A phenylalanine sits on a strand at the surface of our target, with a methionine and a proline following it along the chain. The target is an NTF2-like N-terminal transpeptidase domain-containing protein from Flavobacteriaceae, and its partner here is a minibinder of 93 residues. All the structures and binding outcomes we discuss are computed; none is measured.

Here is the target: MKDKAKAIIEHFLNTWKSNNFTGMYELTQQTWKSKHSKKQFKKLLTIKGSNPSRLKSFKVTEIKEFMPTVYDADIVLMIGGNRKKVTARLVCETEPYKPSVDGEFGVNPISLIKNLY

And here is the starting binder: NVMDEPLSLEMLKKRLPELIENRDELISIIKSGKLKDKKDQKEAKALLKQVKLAIKEIKSGEVEAASIRFKRIFYGPRSVDKFIEKAILADAN

That phenylalanine is target F66, followed by M67 and P68. The binder approaches this region with its N-terminal loop, with R15 and E18 on helix 1, and with F70 and Y75 on helix 3. Its helix 4 lies along a second patch, formed by target W32, H36, K43, L44, I47 and I110. We build each design on the best one so far, the current lead, and compare it with that lead.

## Design 1: I84D/E85V

We begin with I84D/E85V on helix 4, and predicted binding is greatly reduced. In the starting binder, I84 rests against target I110, while E85 hydrogen-bonds to target W32 and H36 and touches L44 and I110. The variant cannot be placed reliably. A charge beside a hydrophobic residue and the loss of a hydrogen-bond acceptor are both plausible costs, but we cannot separate them.

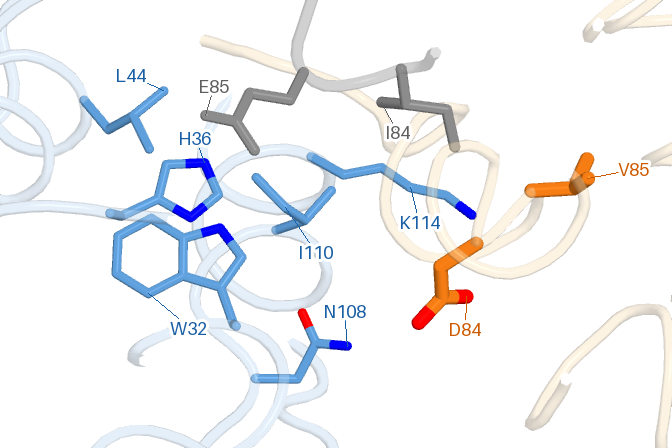
I84D/E85V overlaid on the earlier pose, with old side chains gray, new ones orange, and target residues, including W32, H36 and I110, blue. In every panel, a dashed line is a polar contact in that particular model; the text goes by what most predictions agree on, which may be fewer bonds.

## Design 2: L7R/L89H

With L7R/L89H, predicted binding is sharply reduced. L7, in the N-terminal loop, has no persistent partner, whereas L89 on helix 4 lies against target K43 and L44. Histidine may be too polar for that spot, or arginine may disturb the loop. Without a dependable pose, the question stays open.

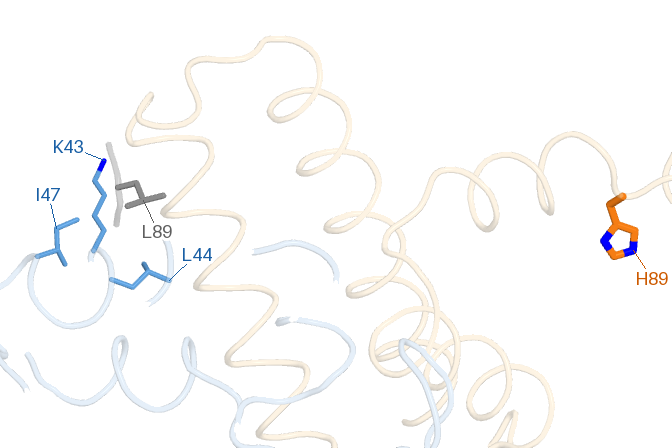
L89H overlaid on the earlier pose, beside target K43, L44 and I47.

## Design 3: E18G/D91E

Next comes E18G/D91E, which reduces predicted binding. On helix 4, the longer E91 keeps the salt bridge to target K48 and adds some packing. On helix 1, glycine gives up both the contact with target F66 and the salt bridge to target R89. Glycine also tends to destabilize helices, so it is the likelier culprit, though it isn't tested alone.

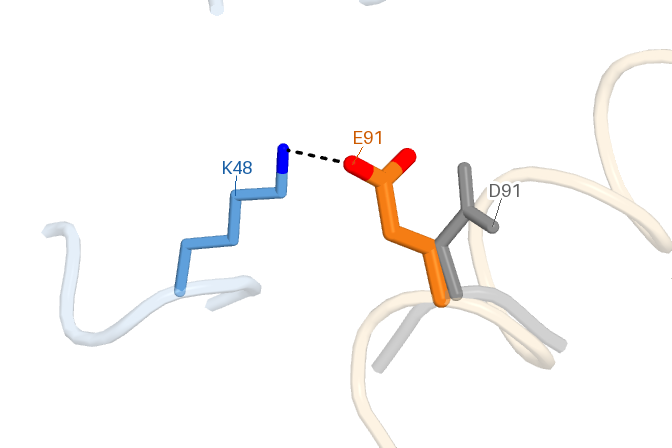
D91E next to target K48.

## Design 4: E18K

Reversing a charge with E18K leaves predicted binding essentially unchanged. The lysine still leans on target F66, but now sits near the positive target residues R89 and K114. Perhaps the packing matters more than the salt bridge, or perhaps new contacts compensate: binder M11 reaches target M67, and binder R15 bonds to the backbone of target E65. The starting binder remains the current lead.

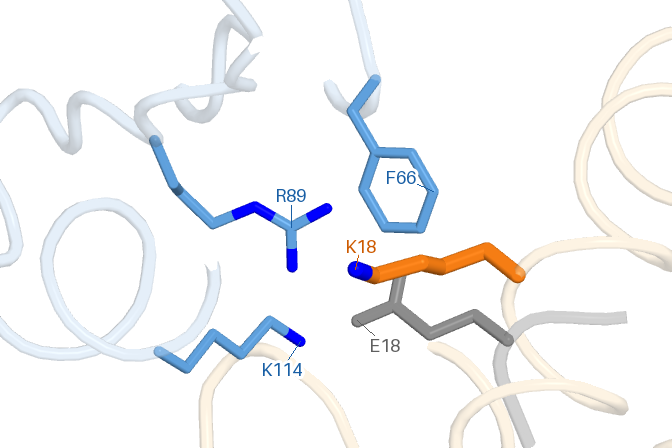
E18K among target F66, R89 and K114.

## Design 5: L7F

L7F improves predicted binding. Where leucine makes no lasting contact, phenylalanine reaches from the loop to target M67 and P68, and binder M3 and M11 gain contacts in the same area. Covering this hydrophobic surface appears to outweigh the loss of the salt bridge between binder D91 and target K48. We carry L7F forward.

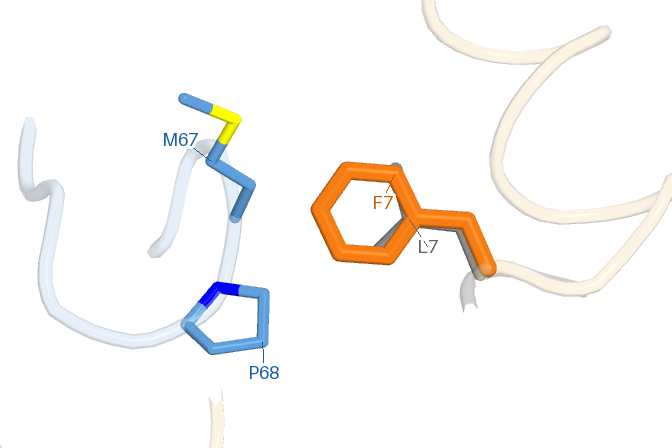
L7F beside target M67 and P68.

## Design 6: F70Y/I84S

Predicted binding is reduced by F70Y/I84S. On helix 3, F70 lies against target F66 and M67, but tyrosine only grazes F66. On helix 4, I84 meets target I110 and K114, while serine just brushes I110. Both substitutions bring a hydroxyl to a nonpolar contact, and either could be responsible.

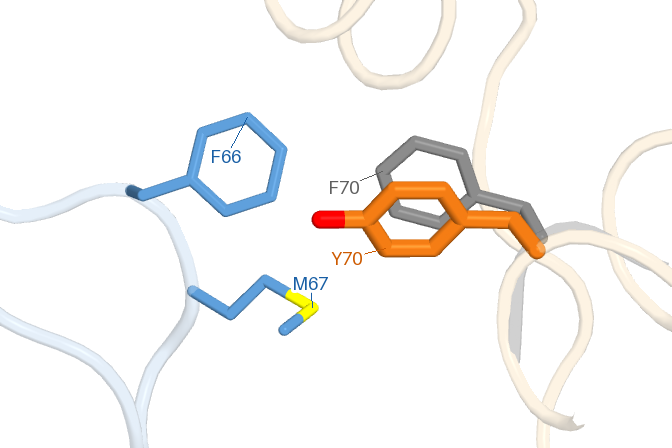
F70Y with target F66 and M67.

## Design 7: F70I

For F70I, predicted binding is about unchanged. Isoleucine lets go of target F66 but keeps M67, which suggests that a hydrophobic side chain can serve here without an aromatic ring. The current lead keeps F70.

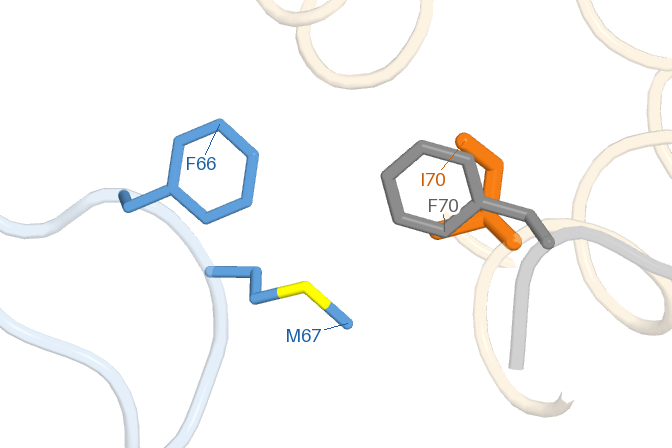
F70I with target F66 and M67.

## Design 8: N22H/P77L

Now take N22H/P77L: predicted binding is improved. Position 22 on helix 1 has no regular target partner before or after, and loop position 77 touches target Y97 as either proline or leucine. Binder M3 even loses target P68 and T69, so the contacts don't explain the gain. Both substitutions join the current lead.

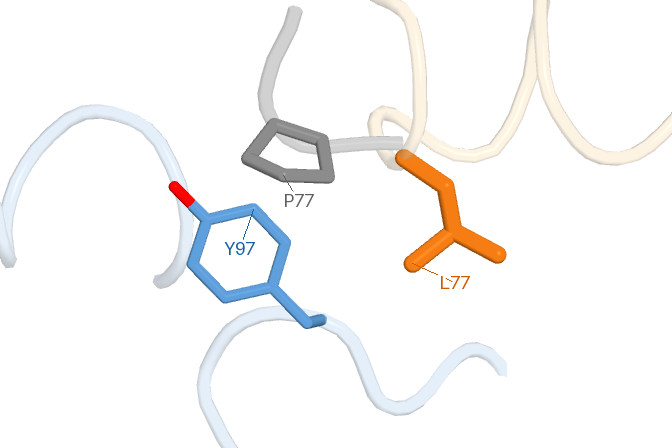
P77L near target Y97, with the old binder overlaid on the new pose.

## Design 9: F74M

F74M, on helix 3, reduces predicted binding. In the current lead, F74 spans target F66 and M67, while methionine reaches only F66. Binder F7 also slips off target P68, and binder Y75 loses its hydrogen bond to that proline's backbone. In this background, the ring may help keep its neighbours seated.

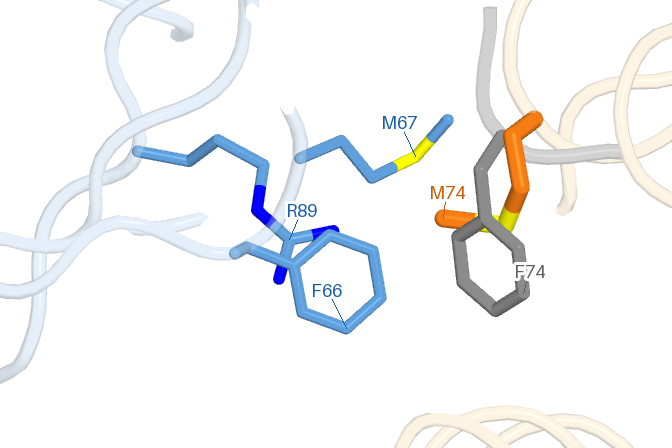
F74M near target F66, M67 and R89.

## Design 10: A92F

With A92F at the end of helix 4, predicted binding is effectively unchanged. Alanine already touches target I47. The ring adds target K48, but binder L89 loses target K43, so we may simply be trading one contact for another. A92 stays.

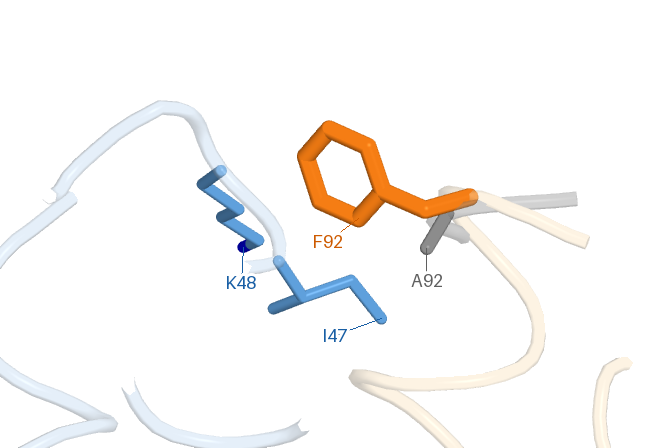
A92F beside target I47 and K48.

## Design 11: F7D

When we make F7D, predicted binding is reduced. The ring's contacts with target M67 and P68 disappear, and aspartate finds no stable replacement. Nearby, binder M11 loses target M67, while the R15 hydrogen bond and F74 packing no longer engage target F66. A short, charged side chain seems a poor match for this greasy surface.

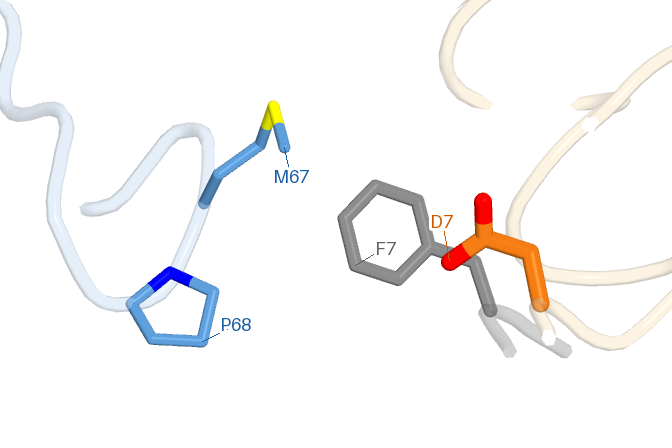
F7D beside target M67 and P68.

## Design 12: M11F

M11F on helix 1 gives improved predicted binding. Both side chains lie against target M67, so a new partner isn't the explanation. A broad, rigid ring may fit that methionine more snugly, with less flexibility to lose on binding. F11 enters the current lead.

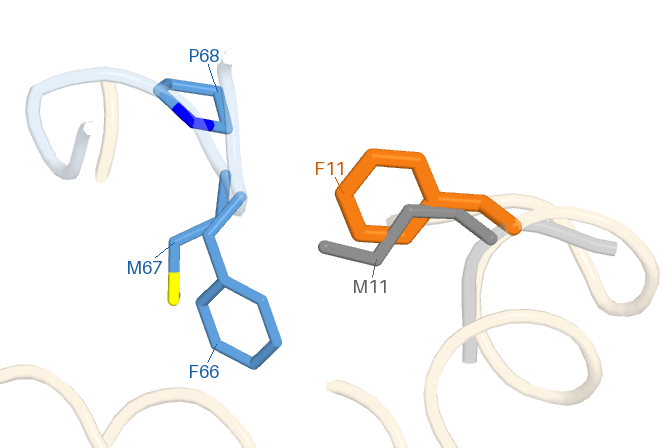
M11F near target F66, M67 and P68.

## Design 13: E18G/F74Y

The pair E18G/F74Y reduces predicted binding. Tyrosine preserves the phenylalanine's contacts with target F66 and M67, whereas glycine again abandons target F66 and R89. Both designs containing E18G fall behind, which points toward the glycine, although a cost from the tyrosine hydroxyl remains possible.

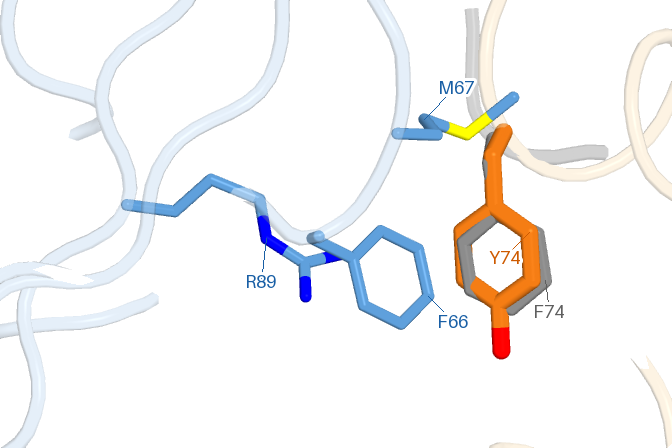
F74Y near target F66, M67 and R89.

## Design 14: Y75R/L89N

Predicted binding is strongly reduced with Y75R/L89N. Y75 on helix 3 nestles among target M67, V70 and P99 and hydrogen-bonds to the P68 backbone. Arginine keeps P99 and bonds to the backbone of target Y97 instead, bringing its charge close to target K98. On helix 4, asparagine loses leucine's contact with target L44 and only skims I47. Both patches lose hydrophobic packing, so the blame may be shared.

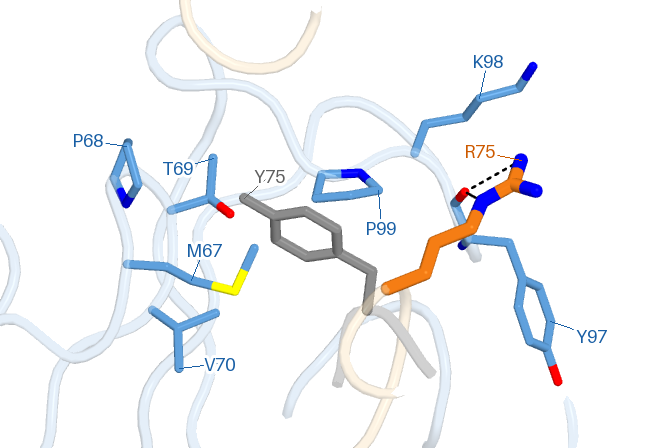
Y75R among target M67, P68, V70, Y97, K98 and P99.

## Design 15: E5I/F74M

With E5I/F74M, predicted binding is improved. In the loop, E5 has no consistent partner, while isoleucine settles onto target P68 as binder V2 leaves target P68 and T69. This time M74 retains both target F66 and M67.

Recall that F74M alone reduces predicted binding in design 9. It is tempting to credit the isoleucine, but the binder now also carries F11, which may change how methionine fits. We take both substitutions into the current lead.

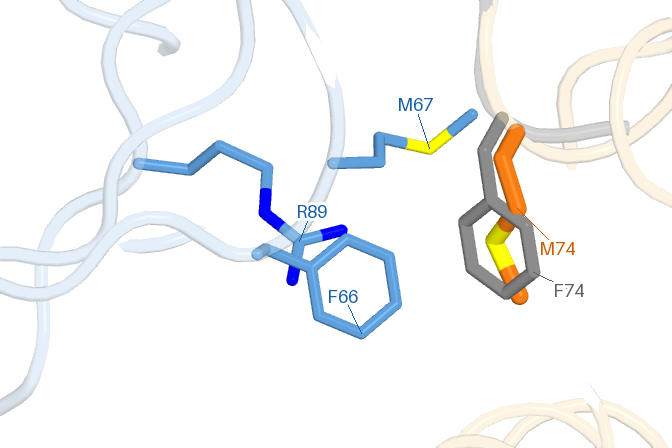
F74M with target F66, M67 and R89.

## Design 16: R15S/E18D

Shortening two helix 1 side chains with R15S/E18D greatly reduces predicted binding. Serine still touches target F66 but lacks arginine's hydrogen bond to its backbone. Aspartate keeps the salt bridge to target R89 but loses glutamate's packing against F66. Binder I5 and F7 also come off target P68. Together with E18K, this suggests that reach counts for more than charge at position 18, although R15S could account for much of the drop.

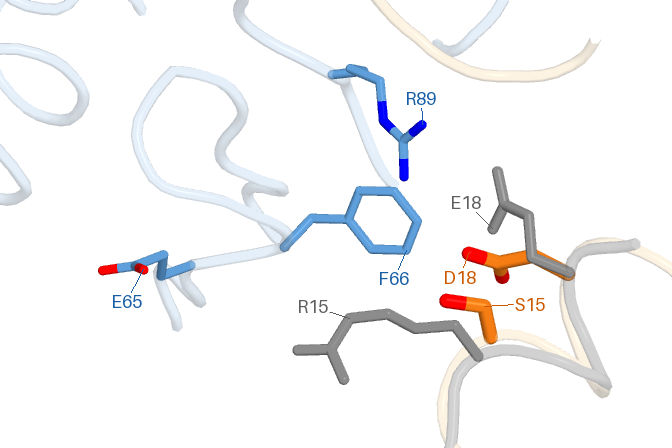
R15S/E18D near target E65, F66 and R89.

## Design 17: Y75V

Y75V on its own leaves predicted binding greatly reduced. Valine holds on to target M67 but misses V70 and P99, and it has no hydroxyl to offer the P68 backbone. Binder I5 and F7 lose that proline too. This design isolates the tyrosine's importance, which probably comes from filling the hollow while anchoring it with a hydrogen bond.

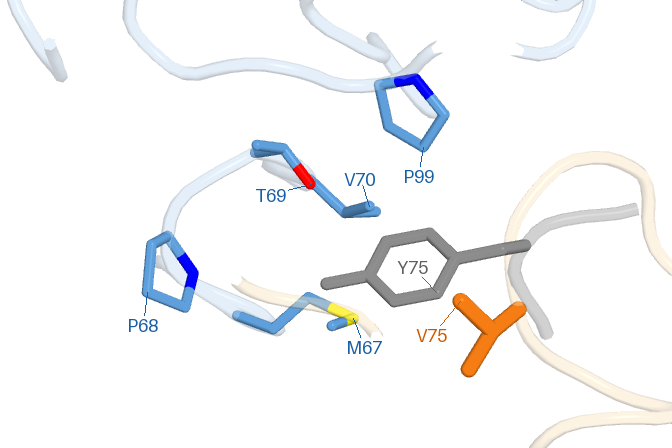
Y75V among target M67, P68, T69, V70 and P99.

## Design 18: I84S/L89F

On helix 4, I84S/L89F reduces predicted binding. Phenylalanine keeps leucine's contacts with target K43 and L44 and adds I47. Serine, however, scarcely reaches target I110 and K114, where isoleucine sits firmly, and binder E21 loses its salt bridge to K114. The missing isoleucine is the more plausible cause, though position 84 never changes alone.

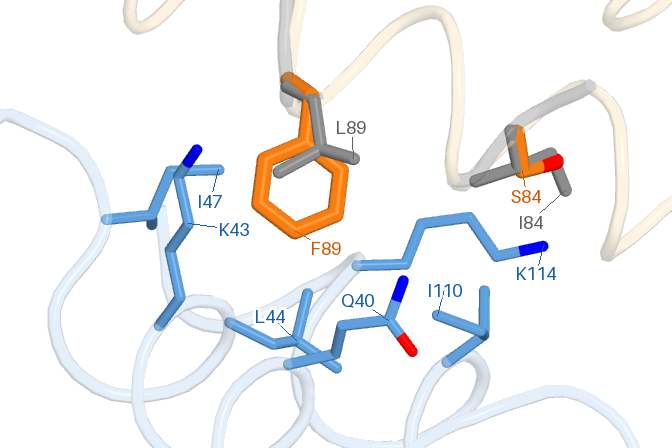
I84S/L89F near target K43, L44, I47, I110 and K114.

## What this target wants

The best binder overall is design 15, carrying E5I/L7F/M11F/N22H/F74M/P77L. Its predicted binding is greatly improved over the start, and its interface is modelled with confidence.

Here is its sequence: NVMDIPFSLEFLKKRLPELIEHRDELISIIKSGKLKDKKDQKEAKALLKQVKLAIKEIKSGEVEAASIRFKRIMYGLRSVDKFIEKAILADAN

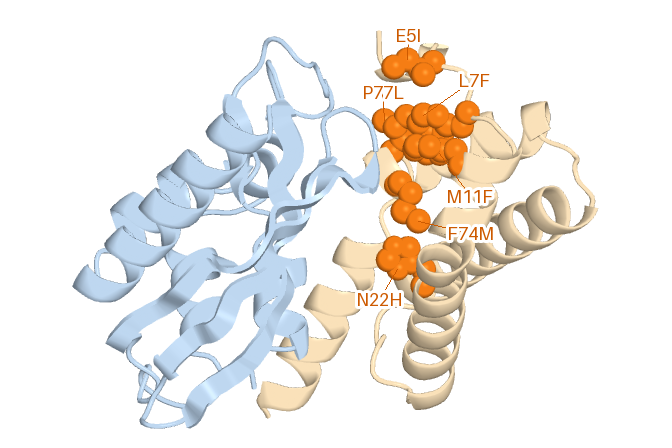
The whole final complex, with the target pale blue, the binder pale orange, and side chains that differ from the start as orange spheres.

The predictions favor a hydrophobic cover over target F66, M67 and P68. Our clearest evidence, from single substitutions, supports phenylalanine at binder positions 7 and 11 and tyrosine at 75. Binder position 70 accepts phenylalanine or isoleucine, while methionine at 74 depends on context, faring well alongside I5 and F11. On helix 1, the predictions lean toward long side chains: arginine at 15 to bond with the target backbone, and a residue at 18 that reaches target F66.

Along helix 4, the evidence comes mostly from paired substitutions, so it is less certain. It favors keeping I84 against target I110, E85 bonded to target W32 and H36, and a hydrophobic residue at 89 against target L44. Extra bulk at binder position 92 brings no clear gain.

What the predictions discourage is aspartate at binder position 7, a small side chain at 75, shortened side chains at 15 and 18, and polar replacements at 84 and 89.